Biochemist: The target is a bacterial YjzC family protein: MPVFQKEKTMASKPVFRPGQEAPRSGQWEQIGPRGGRTGNERTVTRGEPLPPTPRPGMGYILVDPTKHGGRSK

The starting binder is a nanobody, numbered sequentially rather than by an antibody scheme: QVQLQESGGGLVQPGGSLRLSCAASGLTISDYWASWYRQAPGKERELVATTLDKYNITQYADSVKGRFTISRDNAKNTVSLQMNSLKPEDTAVYYCNLLLATYDYYENYWGQGTQVTVSS

Predicted complex (target, then binder):
């Protein structure tokens, strides 16, 4: 019985670590060790582990689980 | 206690081959992402190759595709990196890495590194 609530927290999106299983399918952006956006995205399926990052200390954020644009890619 | 012991580094001529090995104790490697990273002087440590048996995943950096092969031997609890057609650009300290993350738990182990030098 969860109720969707549109609460804007003051924190940024949750950061996931490499190796964690993706809780949702979608585009996952690799972010730097200090939270900097890289724009590099990987498609990861729900339940698959997020792969090791190109550099140690990077993480992942989910950028658009529903965004498919209505065109290719 | 967990220990990772890298071996197999050394000096090699361009075009040569080396096989790196990482022996793990204190854990069972089959549960982990097993990776090799490298760090050249003045550069950040970078991912070279990674593999995860459970999902049959293997990935390589573009700079090493076709030349390097990561493998595991679960009976010996080791992960290896076969490096063929070596180039001076491959000169670096190579590190073994084992990564396991769950919702409640995070393990990220590094070896001490082994030097690979490709002289040109």

Where does it sit?

Structural biologist: The structures and binding effects here are all computed estimates, not measurements. The site combines the target's proline-rich stretch from Gly47 to Pro56 with its segment from Arg17 to Gln20. Binder Trp33 lies across target Pro49 to Pro52, with CDR2 alongside, while CDR3 covers the Arg17 segment. In the binder's framework, Tyr37 and Leu47 hydrogen-bond to the target backbone at Thr53 and Pro54 respectively, Glu44 forms a salt bridge with target Arg55, and Arg45 and Trp110 rest against target Pro56.

Biochemist: The first round mutates the binder with Leu52Ile and Tyr106Ala. The CDR2 leucine touches target Pro49, and the CDR3 tyrosine touches target Arg17. Is predicted binding tighter or weaker?

Structural biologist: Weaker, so the starting design remains the current lead. The variant cannot be placed reliably. Either mutation could cost packing, and their effects can't be separated.

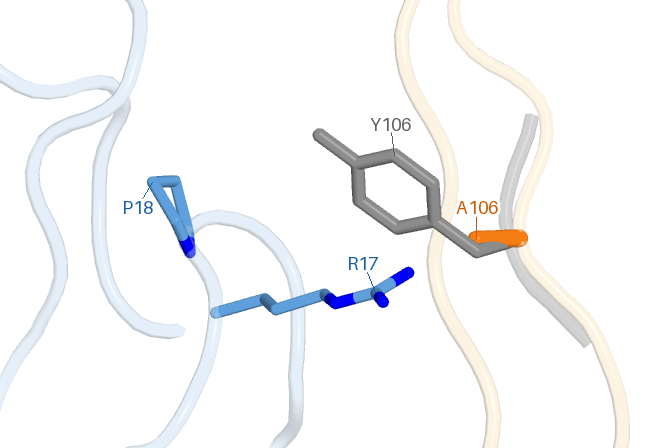
Tyr106Ala overlaid on the earlier pose near target Arg17 and Pro18, with the old side chain gray, the new one orange and target residues blue. In every panel, a dashed line is a polar contact in that particular model; the text counts only contacts that most of the models share.

Biochemist: Binder Ala34, in CDR1, has no steady contact with the target. Should Ala34Met be carried forward?

Structural biologist: Yes, it is predicted to boost binding and joins the current lead. Methionine makes no lasting contact either, but neighbouring Trp33 gains hydrogen bonds to the backbone of target Pro49 and Leu50, while losing its packing on Pro49. The larger side chain may adjust how the tryptophan sits.

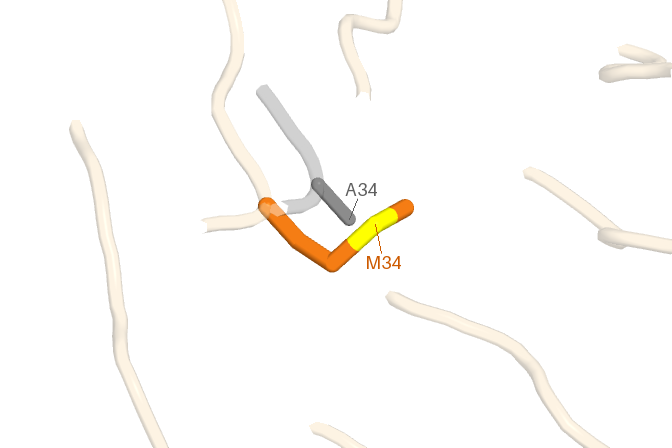
Ala34Met, with no target residue close enough to draw.

Biochemist: Binder Tyr106 now lies against target Arg17 and Pro18. How would you classify Tyr106Leu?

Structural biologist: As neutral for predicted affinity, so it isn't adopted. Leucine keeps the contact with target Arg17 and gives up Pro18, suggesting that the aromatic ring is dispensable.

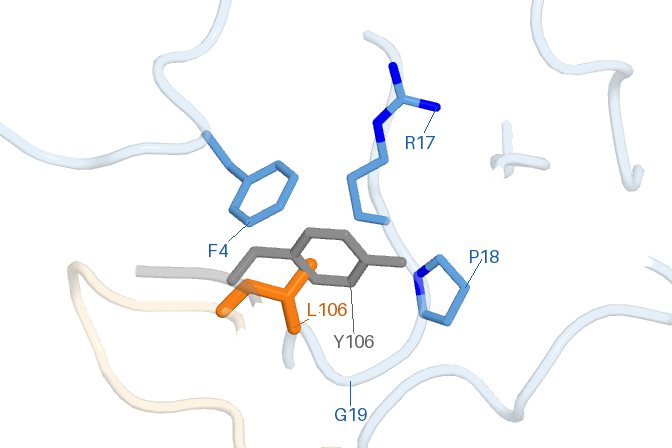
Tyr106Leu beside target Phe4, Arg17, Pro18 and Gly19.

Biochemist: Tyr106Thr replaces that same tyrosine, together with Asp104Asn at a CDR3 position with no stable target contact. Harmful or helpful?

Structural biologist: Helpful, the prediction suggests, and both enter the current lead. Asn104 still has no steady partner, Thr106 only grazes target Arg17, Pro18 and Gln20, and binder Trp33 regains its packing on target Pro49. These contacts don't readily explain the gain, and neither mutation can claim it alone.

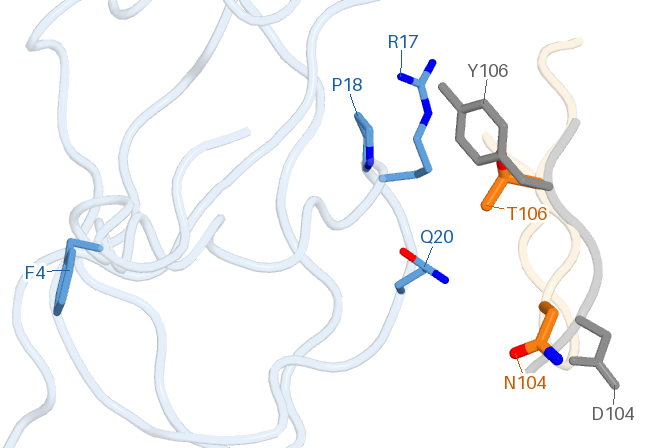
Tyr106Thr and Asp104Asn with target Phe4, Arg17, Pro18 and Gln20.

Biochemist: Thr102, also in CDR3, has no regular partner on the target. Would Thr102Gly bind less or more avidly than the current lead?

Structural biologist: About equally, by prediction, so threonine stays. Glycine doesn't engage the target either, and in this setting the side chain seems to matter little.

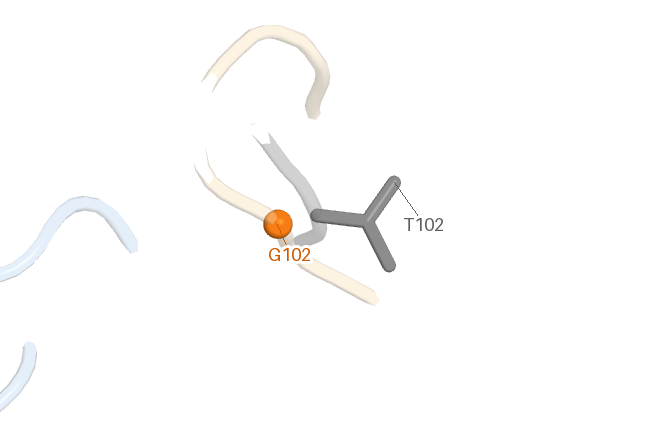
Thr102Gly, with no target residue near enough to show.

Biochemist: In CDR2, Tyr55 hydrogen-bonds to the backbone of target Gly47 and rests on Glu48 and Pro49. In CDR3, Leu99 covers target Pro18 and Gly19. Should Tyr55Asp with Leu99Val go forward?

Structural biologist: No, the pair is expected to undermine binding severely, and no dependable bound arrangement emerges. Both shorter side chains may fall short of their partners, and aspartate could be repelled by target Glu48, but the blame can't be divided.

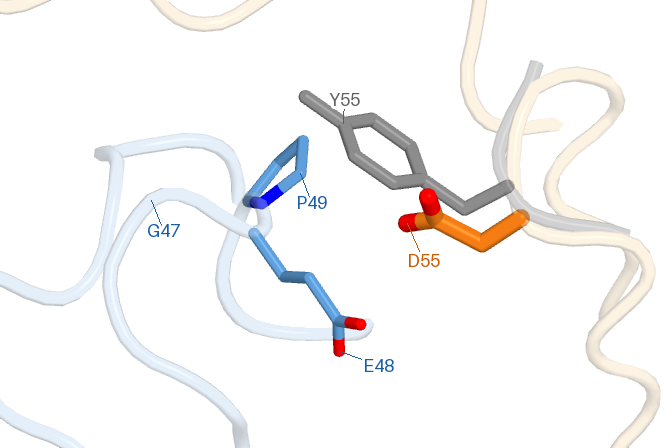
Tyr55Asp superimposed on the earlier pose, with target Gly47, Glu48 and Pro49.

Biochemist: How would you class Leu52Asp, which changes the binder leucine resting on target Pro49?

Structural biologist: Strongly affinity-reducing in the prediction, so leucine stays. The variant's placement is uncertain. A carboxylate is costly to strip of water and probably makes a poor partner for the nonpolar proline ring.

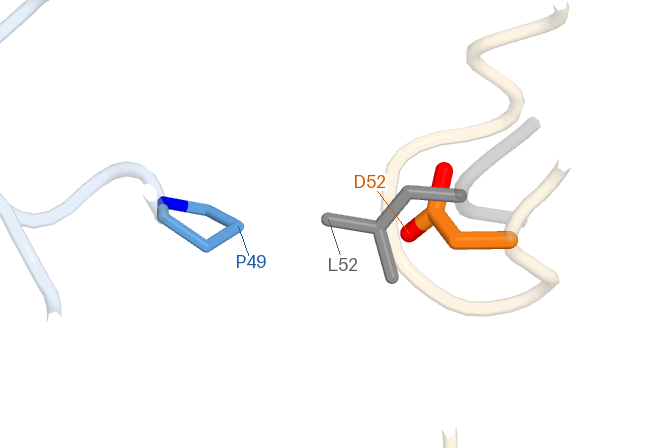
Leu52Asp next to target Pro49.

Biochemist: Next is Leu99Arg, at the leucine over target Pro18 and Gly19. Does it help or harm?

Structural biologist: It harms predicted binding greatly and is dropped. There is no trustworthy pose to inspect, but a long, charged side chain plausibly fits badly where leucine provides compact, nonpolar packing.

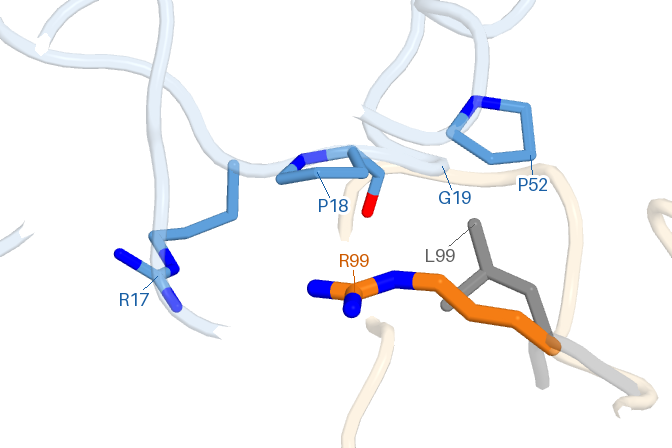
Leu99Arg laid over the earlier pose, with target Arg17, Pro18, Gly19 and Pro52.

Biochemist: This round combines Thr102Gly with Tyr103Ser. Neither original CDR3 residue touches the target consistently. Is the modelled binding weaker or stronger?

Structural biologist: Stronger, and the variant becomes the current lead. The backbones of binder Gly102, Ser103 and Tyr105 now hydrogen-bond to target Arg17, and binder Leu99 also reaches target Pro52. Since Thr102Gly alone is neutral, Tyr103Ser seems necessary, perhaps in cooperation with it. Smaller residues may let the loop turn its carbonyls toward the arginine.

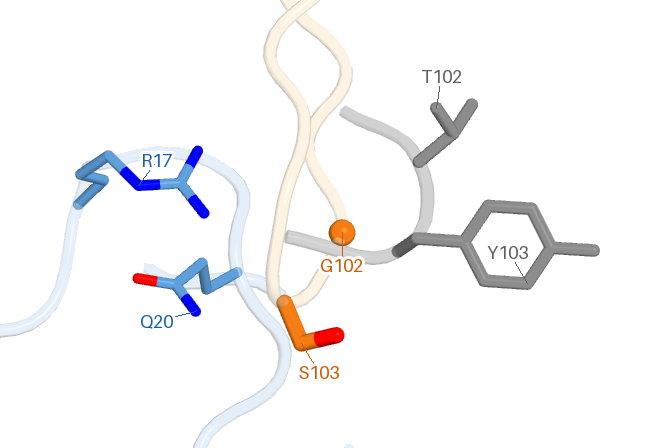
Tyr103Ser and Thr102Gly with target Arg17 and Gln20.

Biochemist: Binder Trp33 spans target Pro49 to Pro52 and bonds to the Leu50 backbone, while binder Tyr55 holds target Gly47 to Pro49. Are Trp33Phe and Tyr55Met worth adopting together?

Structural biologist: No, they weaken the computed binding. Phenylalanine covers the same residues but lacks the indole NH for the hydrogen bond. Methionine touches only target Glu48, binder Leu52 loses target Pro49, and CDR3 contacts shift. The lost bonds to target Leu50 and Gly47 are a likely cause, though either mutation could dominate.

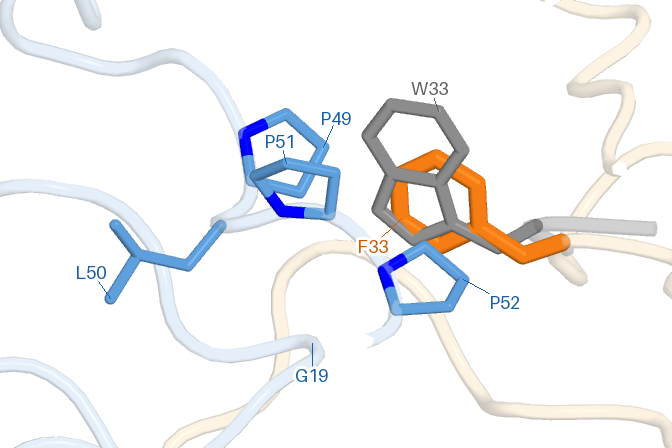
Trp33Phe among target Gly19, Pro49, Leu50, Pro51 and Pro52.

Biochemist: Thr50 in CDR2 meets target Pro52, and Ala101 in CDR3 meets target Gly19 and Gln20. Is Thr50Leu with Ala101Val enhancing, reducing or neutral?

Structural biologist: It reduces predicted affinity sharply, so neither is kept. Leu50 still meets target Pro52, but Val101 retains only target Gly19. Binder Leu47 loses target Pro52, binder Leu99 loses target Gly19, and binder Gly102 lets go of target Arg17. Extra bulk may be prying a close fit apart.

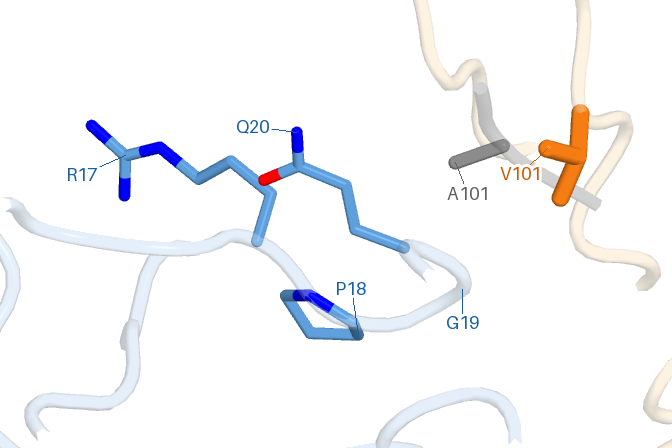
Ala101Val facing target Arg17, Pro18, Gly19 and Gln20.

Biochemist: The backbone of binder Gly102 bonds to target Arg17. Is Gly102Ser helpful or harmful?

Structural biologist: Apparently harmful in the prediction, so glycine stays. Serine makes no steady contact, binder Ser103 and Tyr105 lose their bonds to target Arg17, and binder Ala101 leaves target Gln20. This loop shape probably needs glycine's backbone freedom or its small size.

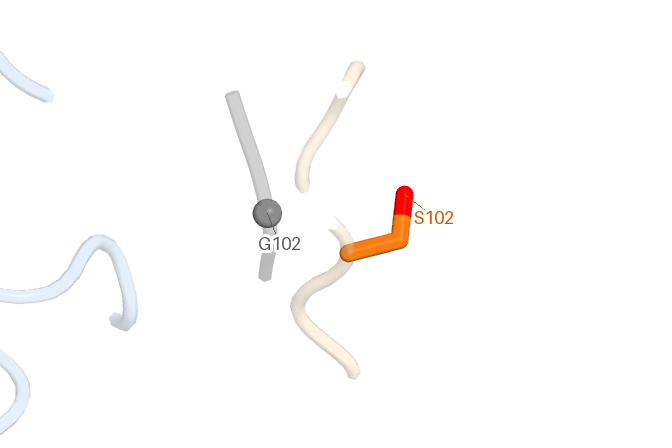
Gly102Ser, with no target residue within drawing range.

Biochemist: Ala101Val now comes with Ser103Asn. The alanine sits on target Gly19 and Gln20, and the serine's backbone bonds to target Arg17. Is tighter or looser binding expected?

Structural biologist: Looser, and the current lead stands. Valine touches just target Gly19, asparagine has no stable contact, and binder Gly102 and Tyr105 release target Arg17. Binder Leu99 also loses target Pro52. Both variants containing Val101 fare poorly, which suggests crowding, but neither isolates it.

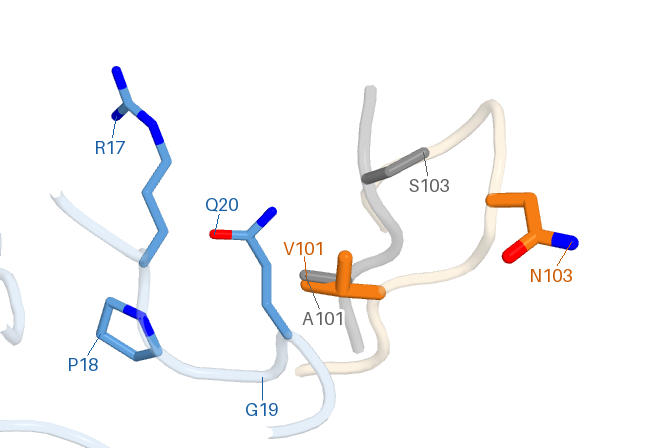
Ala101Val and Ser103Asn with target Arg17, Pro18, Gly19 and Gln20.

Biochemist: Should Gly102Ser with Ser103Tyr be taken forward? Both existing residues hold target Arg17 through their backbones.

Structural biologist: No, modelled binding declines. Those bonds disappear, as does the one from binder Tyr105. Ser102 finds no steady partner and Tyr103 merely brushes target Gln20. Gly102Ser alone does similar damage, so this says little about the tyrosine itself.

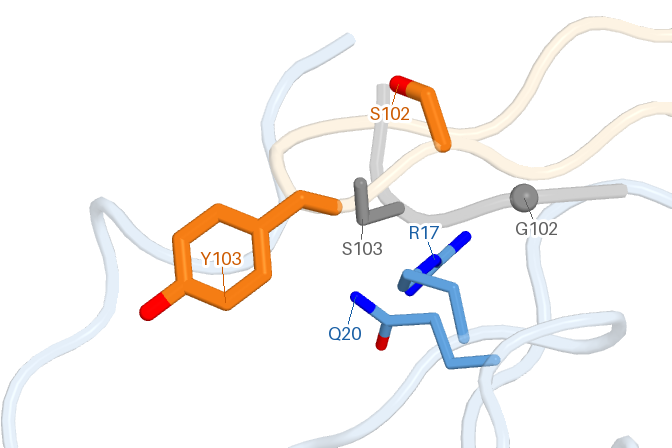
Ser103Tyr and Gly102Ser near target Arg17 and Gln20.

Biochemist: How would you classify Tyr55Asn by itself? That tyrosine bonds to the backbone of target Gly47 and lies along Glu48 and Pro49.

Structural biologist: As a large loss in predicted affinity, so it is set aside. Asparagine only skims target Pro49. Binder Lys54 gains a salt bridge with target Glu21 and binder Ile57 meets target Glu48, without making up the difference. Asparagine can donate a hydrogen bond, but is probably too short to deliver it here.

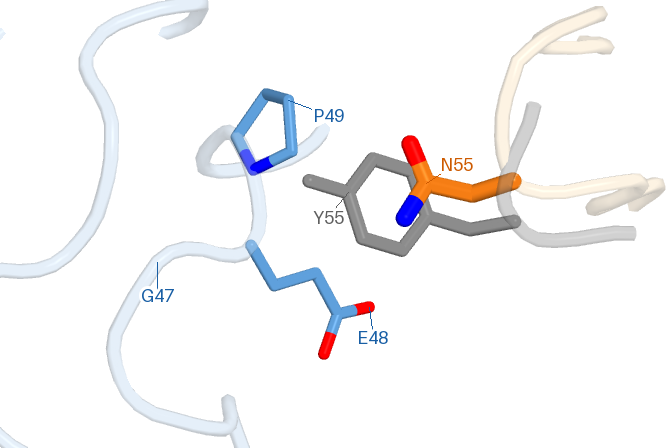
Tyr55Asn beside target Gly47, Glu48 and Pro49.

Biochemist: And Tyr55Arg, replacing the same contacts with target Gly47, Glu48 and Pro49: harmful or helpful?

Structural biologist: Neither, according to the prediction, so tyrosine stays. Arginine reproduces the backbone bond and the packing, and binder Ile57 also touches target Glu48. Reach combined with a hydrogen-bond donor appears to count for more than an aromatic ring.

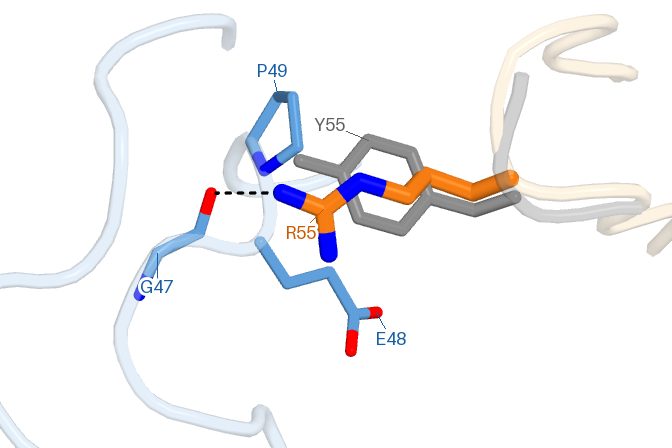
Tyr55Arg beside target Gly47, Glu48 and Pro49.

Biochemist: Which design comes out best overall?

Structural biologist: The one carrying Ala34Met, Thr102Gly, Tyr103Ser, Asp104Asn and Tyr106Thr. It is predicted to bind far better than the start, with moderate confidence in its interface. Its sequence is: QVQLQESGGGLVQPGGSLRLSCAASGLTISDYWMSWYRQAPGKERELVATTLDKYNITQYADSVKGRFTISRDNAKNTVSLQMNSLKPEDTAVYYCNLLLAGSNYTENYWGQGTQVTVSS

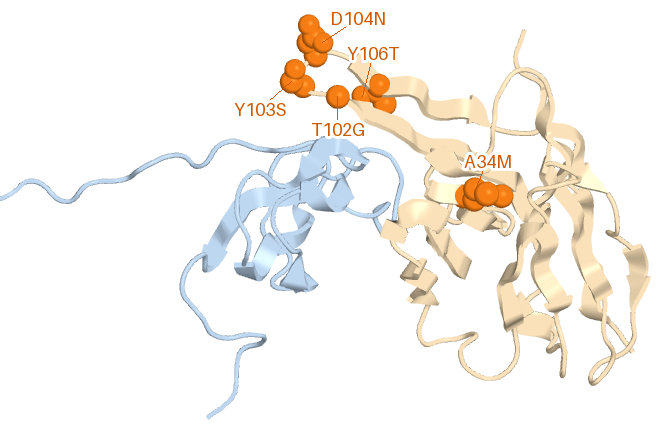
The whole final complex, with the target pale blue, the binder pale orange and side chains that differ from the start as orange spheres.

Biochemist: So what does this target want from a binder?

Structural biologist: The predictions favor nonpolar packing against its prolines, combined with hydrogen bonds to its exposed backbone. On the binder, that means tryptophan at 33, supported by methionine at 34, leucines at 52 and 99, and a long hydrogen-bond donor at 55, either tyrosine or arginine. Framework Tyr37, Glu44, Arg45, Leu47 and Trp110 cover target Pro52 to Pro56, although no mutation tests them.

They also favor small CDR3 residues, Ala101, Gly102 and Ser103, in a loop that offers its backbone to target Arg17, which binder Thr106 hydrogen-bonds to as well. They argue against aspartate at 52, arginine at 99, short side chains at 55 and serine in place of Gly102. Extra bulk at 50 and 101 also looks unfavorable, though that evidence comes only from paired mutations.